The target is an AP4A hydrolase from the unclassified Microgenomates group, a type of enzyme that cleaves diadenosine tetraphosphate. The binding site combines strand residues with the end of the C-terminal helix, and the binder is a nanobody, numbered sequentially along its chain. All structures and outcomes here come from computer modelling and have not been checked by experiment.

Target sequence: MRRVFSAGGAVFKIDRGETLWLIYRAKPSELYPEEIWRLPKGVIDQGESTESAAVREVQEETGVKAEVVKKIVDQRLVFKPRGESEKLFKVVSYFLMRGISEPDNPFSGEETAEVAWRSYKEARQRLSYAGEKKVLDLAAQLV

Starting nanobody: QVQLQESGGGLVQPGGSLRLSCAASGTIRRLNLGGWYRQAPGKERELVASIYFIGEIDYAESVEGRFTISRDNVKNTLYLQMNSLKPEDTAMYYCRDIFTGSWGQGTQVTVSS

A model of the two together, with the target as the first chain:
């Protein structure tokens, strides 16, 4: 069983007194043709700390520079990815993060179709995965 | 804009106590996510204690059991009670509104005999 360690975060900013949360829509693919909204995260590089990976992956997926505030949770998953024959054991370390700066115009990346800042309620509704909704719930309690 | 003003620093003997205060003003609401940091000469600024919206608190290992962070939401003020002070606690202490990223100007704490 393959093991993957990832890091990412629930990134907040303040806009005119309101707290907004960073989510992104993944580019559709043959295996995932549906609309998928996610929290930014990705695989931890060799020799990289989980915090550094979270900061890097947030910037890579969304163009947002962010700082880590606090560890929220480690989420452990076992599943068989679409188009693969072997189960995957995945651990995702999620951090509460504060957005520092943003790209000037709509971000477009290799895996990212759209980036959005939404209220807690709207971000929670929009996120595609229950586990990530739970991460957002925990993050929102801290701010 | 949040404005943060620390007070309560000073000179104290080892084993003594000080209480730092951080008054927040400006257009911001309550100090929901706040922290105290310190910076000794020649060292990087380090987190000492933080308090979150729901009241959860984190402490640096070096101060656990000796320092207490608290918040007065009516006064919009963050406190750091420092007991059993040691010479290695000597530093400039900064209040931070972690939610907005704003820093105070700092208050000096000096622990020497």
């Amino acid at each position: 069983m393959r093991r993957v360690f990832s890091a990412g975060g629930a990134v907040f900013k303040i806009d005119r007194g309101e707290t907004l949360w960073l989510i992104y829509r993944a580019k559709p693919s043959e295996l995932y043709p549906e609309e998928i909204w996610r929290l930014p995260k990705g695989v931890i590089d060799q020799g990289e700390s989980t915090e550094s990976a979270a900061v890097r992956e947030v910037q890579e997926e969304t163009g947002v520079k962010a700082e880590v505030v606090k560890k929220i949770v480690d989420q452990r998953l076992v599943f068989k990815p679409r188009g693969e024959s072997e189960k995957l054991f995945k651990v995702v370390s999620y951090f509460l993060m504060r957005g520092i700066s943003e790209p000037d115009n709509p971000f477009s990346g290799e895996e990212t179709a759209e980036v959005a800042w939404r209220s807690y309620k709207e971000a929670r509704q929009r996120l595609s995965y229950a586990g990530e909704k739970k991460v957002l719930d925990l993050a929102a309690q801290l701010v | 804009q949040v404005q943060l003003q620390e007070s309560g620093g000073g000179l104290v003997q080892p084993g003594g106590s000080l209480r730092l205060s951080c008054a927040a003003s400006g257009t911001i609401r309550r100090l929901n996510l706040g922290g105290w940091y310190r910076q000794a000469p020649g060292k990087e600024r380090e987190l000492v204690a933080s308090i979150y919206f729901i009241g959860e608190i984190d402490y640096a290992e070096s101060v656990e059991g000796r320092f207490t962070i608290s918040r007065d939401n009516v006064k919009n003020t963050l406190y750091l009670q420092m007991n059993s002070l040691k010479p290695e606690d000597t530093a400039m202490y900064y209040c931070r509104d972690i939610f907005t990223g704003s820093w105070g100007q700092g208050t000096q704490v000096t622990v020497s005999s």

On the target, the strands present hydrophobic F12, I14 and V69, polar T19, and charged E67, K70 and R98. The helix ends with Q141 and L142, followed by the terminal V143.

The nanobody's CDR2 covers that helix end. Y52 lies against the target's K70 and L142, F53 makes a backbone hydrogen bond with L142, I54 touches Q141, and E56 and D58 form salt bridges with K70. In CDR3, R96 pairs with the target's E67, F99 covers F12, I14, T19 and V143, and T100 hydrogen-bonds to R98 through backbone. The binder's I98 and, in CDR1, L33 both rest on V69. This design is the first reference, and any variant that beats the reference replaces it. Mutations always refer to the binder.

F53N+I98L is expected to be a stronger binder. N53 keeps the backbone bond with the target's L142 and adds a hydrogen bond to the backbone of V143, which a phenylalanine side chain cannot offer. L98 stays on V69 and gains a backbone hydrogen bond to the target's R98, while the binder's L33 now reaches L142 and V143. Either mutation could be responsible, and both enter the reference.

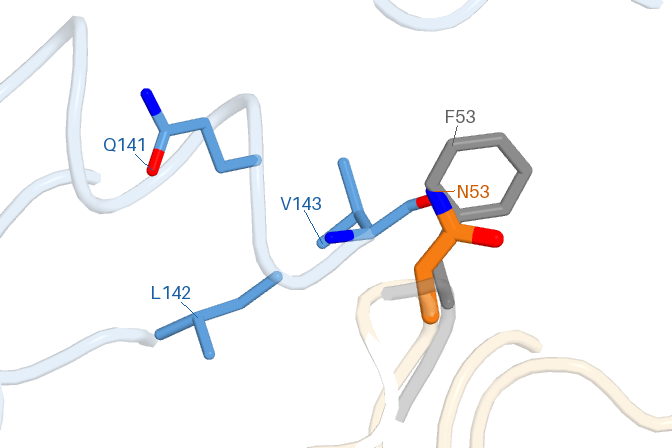
F53N beside the target's Q141, L142 and V143, with the old side chain in gray, the new one in orange and target residues in blue. Dashes in these pictures mark polar contacts in a single prediction; a bond that most other predictions lack is treated as absent in the text.

With Y52V+L98I, predicted affinity falls sharply. The model finds no reliable binding arrangement, so there are no new contacts to inspect. Valine is probably too short to span the target's K70 and L142 as tyrosine does, though position 98 changes too.

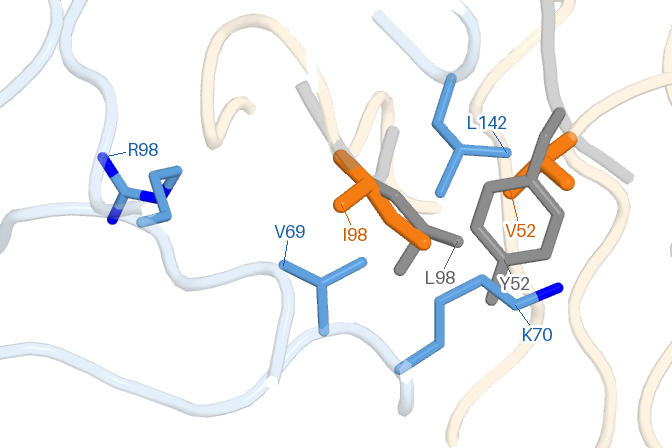
L98I and Y52V, with the target's V69, K70, R98 and L142.

Y52F+L98K+F99L is a predicted loss, and the nanobody docks differently. F52 moves to the target's I14, G17 and V143, K98 only grazes G17, and L99 lands on Y120, A140 and Q141. Putting a charge where leucine covered the hydrophobic V69 may contribute, but the shift cannot be pinned on one mutation.

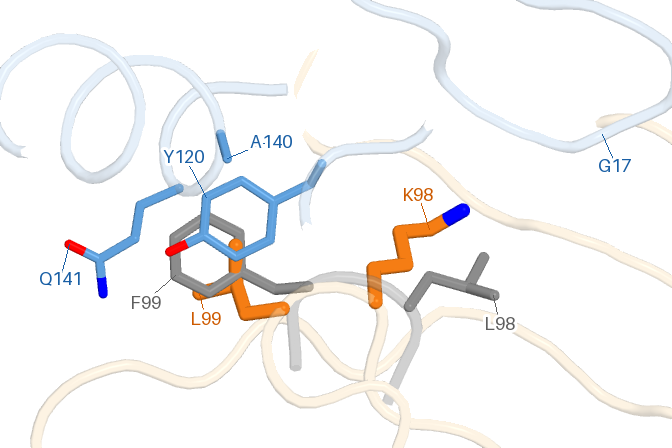
F99L and L98K near the target's G17, Y120, A140 and Q141, with the old binder overlaid on the new pose.

The predicted effect of Y52W+E56W+F99Q is strongly negative, with no dependable complex. The variant puts two bulky rings beside the target's K70, removes an acid that paired with it, and offers a polar amide to greasy F12 and I14. Any of these could be costly.

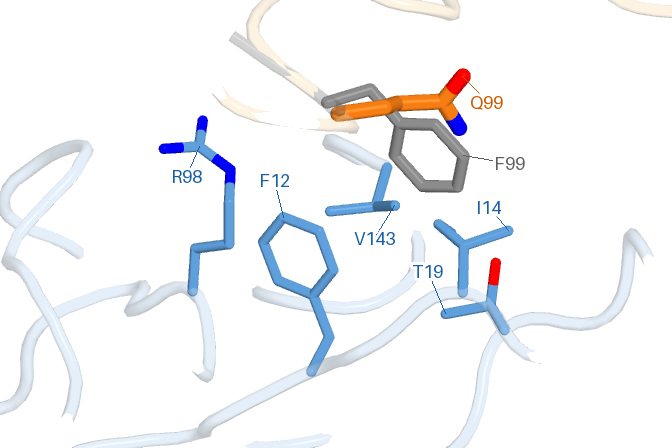
F99Q and the target's F12, I14, T19, R98 and V143.

I54N is expected to help. Isoleucine simply leaned on the target's Q141, whereas asparagine keeps that contact and adds a backbone-to-backbone hydrogen bond. The side chain does not make this bond itself, but asparagine readily adopts turn conformations and may let CDR2 settle against the helix end. N54 joins the reference.

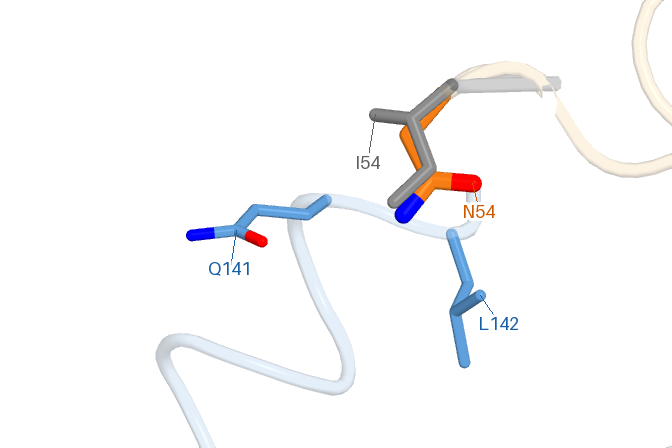
I54N next to the target's Q141 and L142.

Y52K+D58E+L98I brings a large predicted loss and leaves the binding mode uncertain. A lysine replacing the tyrosine would sit near the target's K70 and might repel it. The longer acid at 58 could also disturb the salt bridge to that residue.

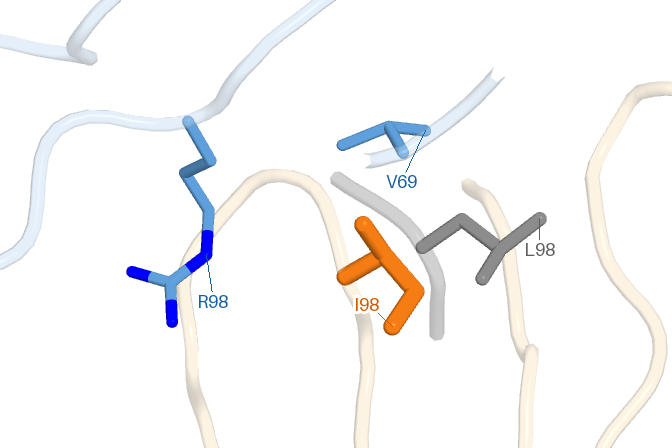
L98I, shown with the target's V69 and R98.

L33K+F99V is expected to be a much weaker binder, and the model cannot place it convincingly. Both original residues make hydrophobic contacts, L33 with the target's L142 and V143, and F99 with F12, I14 and V143. A charge at the first position and a short side chain at the second probably cover these surfaces poorly.

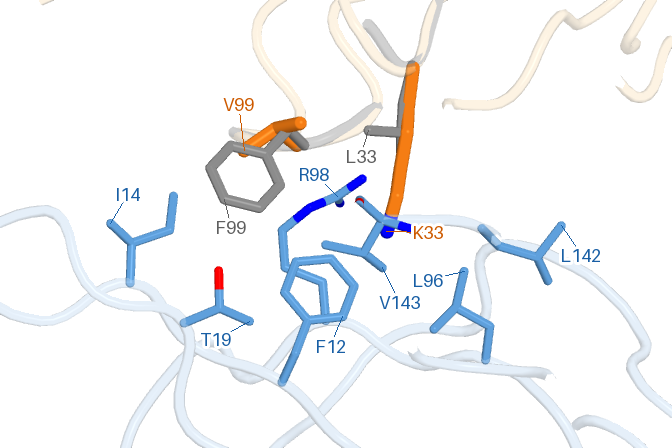
F99V and L33K overlaid on the reference pose, with the target's F12, I14, T19, L96, R98, L142 and V143.

Predicted affinity falls for R29H+L98Y+G101D. Position 29, in CDR1, has no consistent contact before or after. Y98 still covers V69 but loses the backbone bond to the target's R98, and the binder's F99 slips off F12. D101 gains a salt bridge with R98, yet it also sits close to the target's E67, where repulsion may offset the benefit.

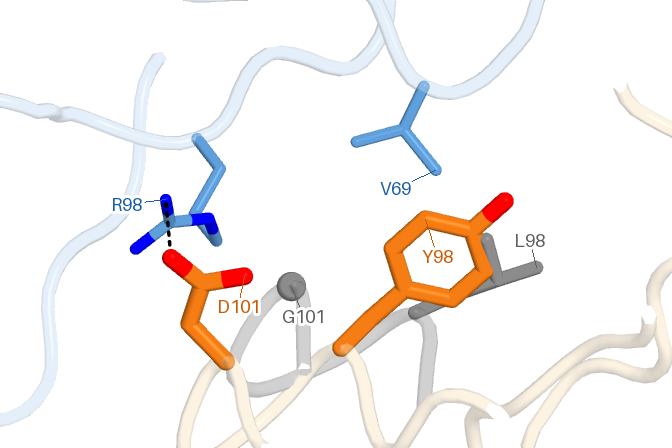
L98Y and G101D beside the target's V69 and R98.

L33Y+Y52H+L98Y is expected to hurt badly, and no trustworthy pose emerges. Two leucines on hydrophobic target surfaces become larger rings that may not fit, while histidine offers K70 and L142 a smaller, more polar ring than tyrosine did.

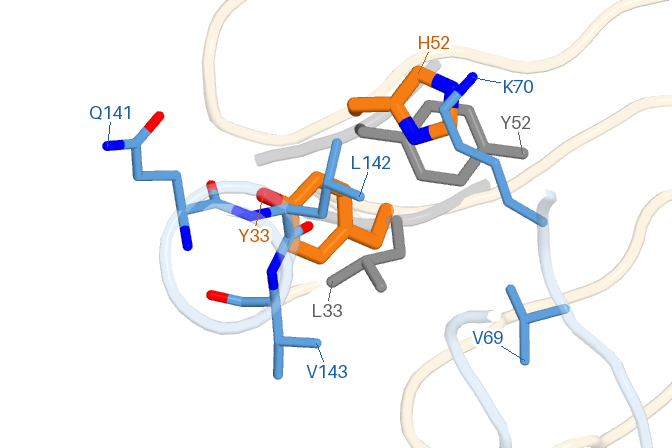
L33Y and Y52H overlaid on the reference pose, with the target's V69, K70, Q141, L142 and V143.

Y52N alone produces a large predicted loss, with no well-defined complex. This isolates position 52. The tyrosine ring lay against the target's K70 and L142, and a small amide presumably cannot replace that broad surface. Asparagine suits the neighboring positions, which meet target backbone, but this one faces side chains.

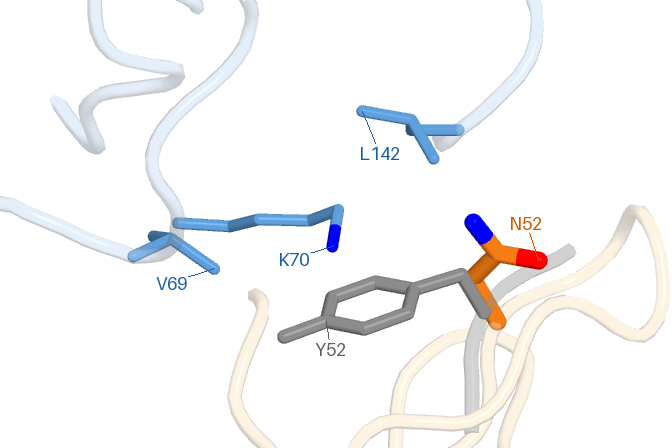
Y52N overlaid on the reference pose, near the target's V69, K70 and L142.

For Y52E+E56M, the predicted effect is strongly negative, and the docking is again unresolved. In the reference, E56 both pairs with the target's K70 and touches L142. Moving the acid to position 52 might seem to preserve the charge pairing, but it also sacrifices the tyrosine ring.

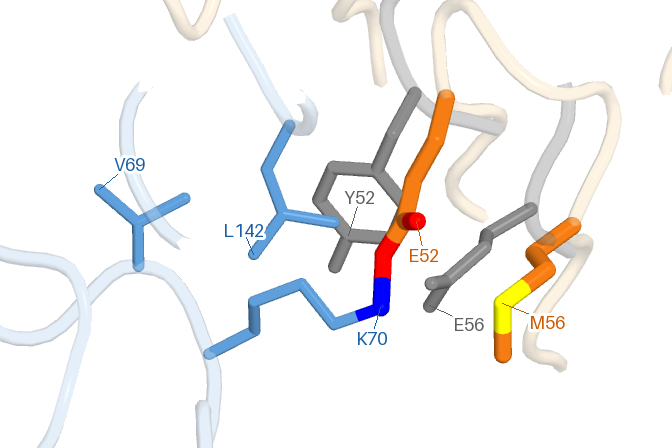
Y52E and E56M with the target's V69, K70 and L142.

Y52M+E56Y is expected to be a weaker binder. Methionine, long and hydrophobic, still reaches the target's K70 and L142. However, Y56 gives up the salt bridge and only brushes L142, and the binder's N54 loses its backbone bond with Q141. Those missing polar contacts plausibly contribute to the decline.

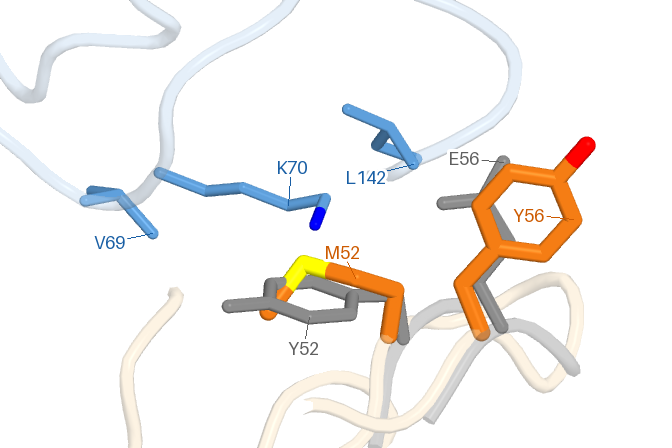
Y52M and E56Y, drawn with the target's V69, K70 and L142.

Predicted affinity drops steeply with N54L+R96Y+L98W, for which the model settles on no credible arrangement. The variant returns position 54 to a hydrophobic residue, removes the positive partner of the target's E67, and sets a much larger side chain over V69. Their separate costs are unknown.

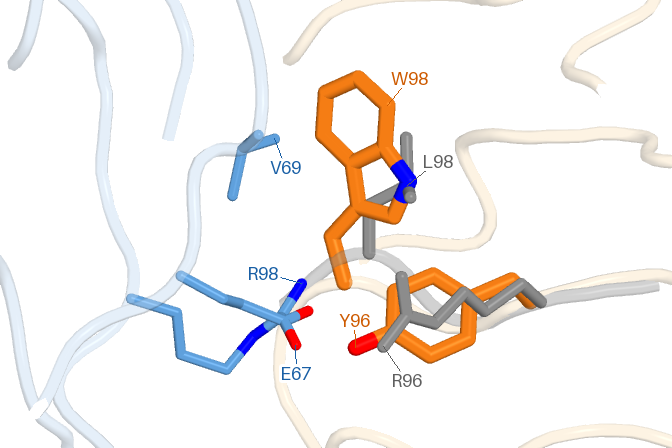
L98W and R96Y overlaid on the reference pose, with the target's E67, V69 and R98.

N32R+R96K+F99L is a predicted gain. K96 keeps the salt bridge with the target's E67 and no longer sits close to its R98, which may relieve repulsion between positive charges. L99 holds on to F12 and I14 while letting go of V143. In CDR1, R32 lightly touches T19 and V143, where asparagine had no stable contact. F99L also appeared in a losing variant, so the credit stays with the combination, which becomes the reference.

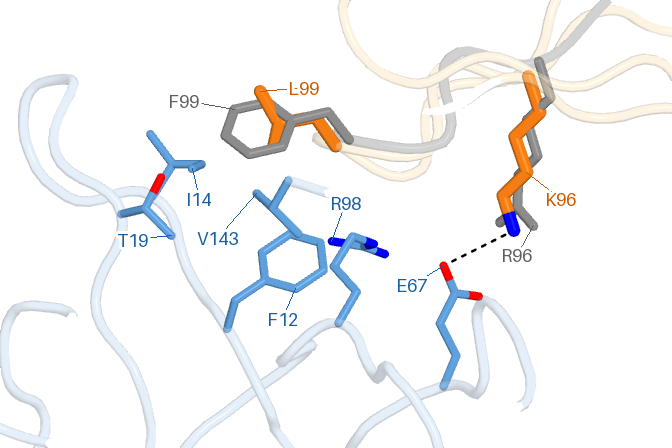
F99L and R96K among the target's F12, I14, T19, E67, R98 and V143.

Y52W+D58V+G101S is expected to hurt substantially. W52 reaches the target's V69 as well as K70 and L142, S101 rests on R98, and the binder's L98 picks up a backbone bond there. But V58 cannot form a salt bridge with K70, and the binder's N54 and E56 come off L142. Its K96 also loses E67 and ends up near the target's R98. The added contacts apparently do not make up for the disrupted charge pairs.

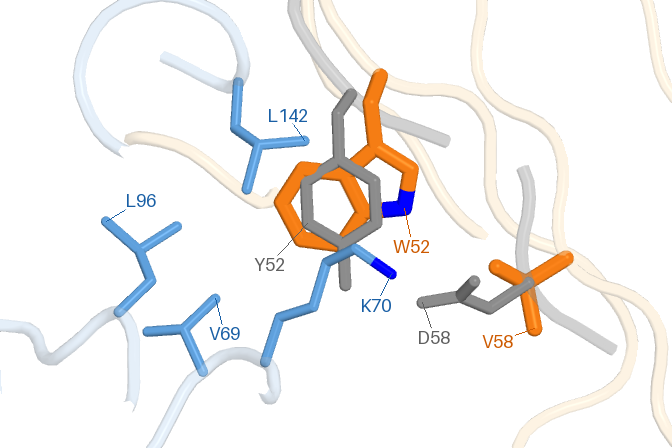
Y52W and D58V beside the target's V69, K70, L96 and L142.

Y52S+N54G is expected to be a far weaker binder. S52 keeps contact with the target's L142 but not K70, and G54 loses the backbone bond with Q141, hardly reaching that residue. The binder's L33 and E56 lose V143 and L142 respectively, although L99 gains V143. The smaller side chains seem to loosen the grip on the helix end.

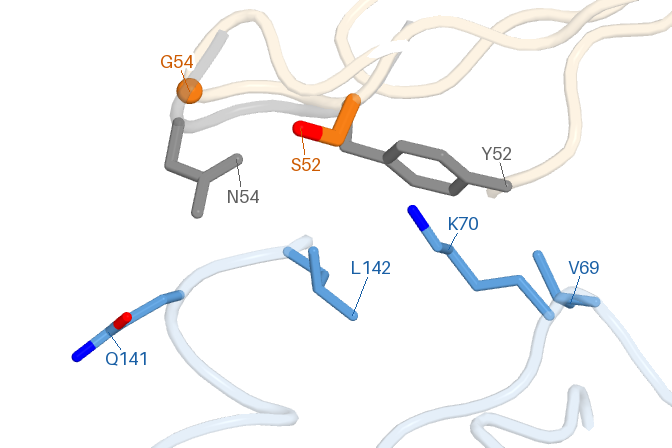
Y52S and N54G with the target's V69, K70, Q141 and L142.

L99H+G101S gives a large predicted loss. H99 still lies on the target's F12 and I14, and S101, like glycine, only skims E67 and R98. Nearby, the binder's L98 leaves V69 and T100 loses its backbone bond to the target's R98. A polar ring may suit the hydrophobic patch poorly, or losing glycine may reshape CDR3, and the contacts do not say which.

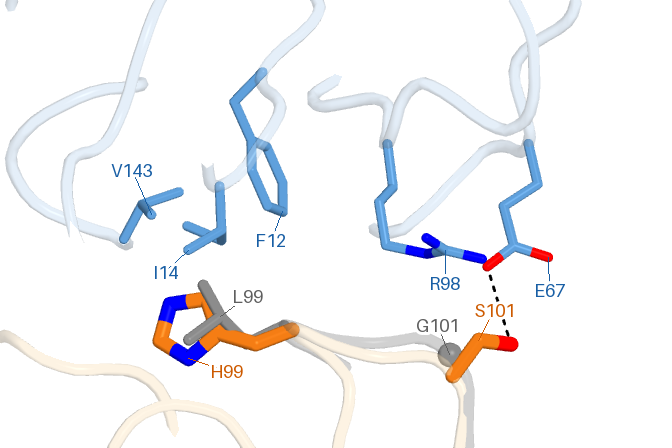
L99H and G101S near the target's F12, I14, E67, R98 and V143.

The best design overall is N32R+F53N+I54N+R96K+I98L+F99L. It is expected to be a much stronger binder than the starting nanobody, and its interface is modelled with confidence.

Final nanobody: QVQLQESGGGLVQPGGSLRLSCAASGTIRRLRLGGWYRQAPGKERELVASIYNNGEIDYAESVEGRFTISRDNVKNTLYLQMNSLKPEDTAMYYCKDLLTGSWGQGTQVTVSS

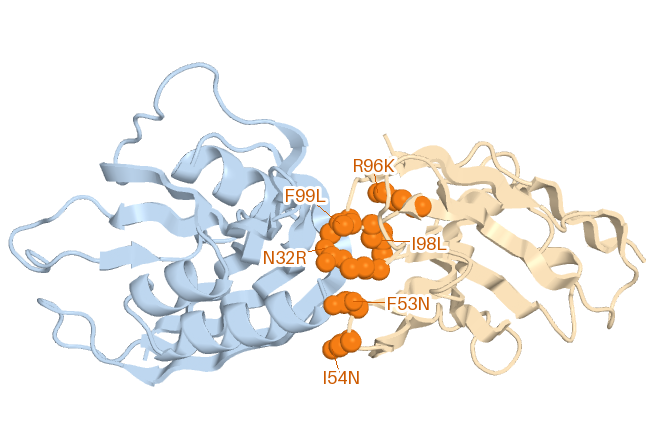
The final complex, with the target in pale blue, the binder in pale orange and side chains that differ from the start as orange spheres.

The predictions favor a binder that grips the target's helix end with CDR2. Tyrosine is preferred at 52, against K70 and L142: every variant replacing it fares worse, although only Y52N tests the position alone. Asparagines at 53 and 54 support hydrogen bonds to the backbone of Q141, L142 and V143, and the acids E56 and D58 pair with K70.

Elsewhere, the model favors leucines on hydrophobic surfaces, with the binder's L33 on V143, L98 on V69, and L99 on F12 and I14. Position 96 suits a positive side chain that reaches E67 while staying clear of the target's R98, as lysine does, and T100 supplies a backbone bond to that arginine. Judging mostly from combined mutations, the changes to avoid are losing the tyrosine or the charge pairs, putting polar or charged groups on the hydrophobic patches, enlarging 33 or 98 to aromatic rings, and replacing G101.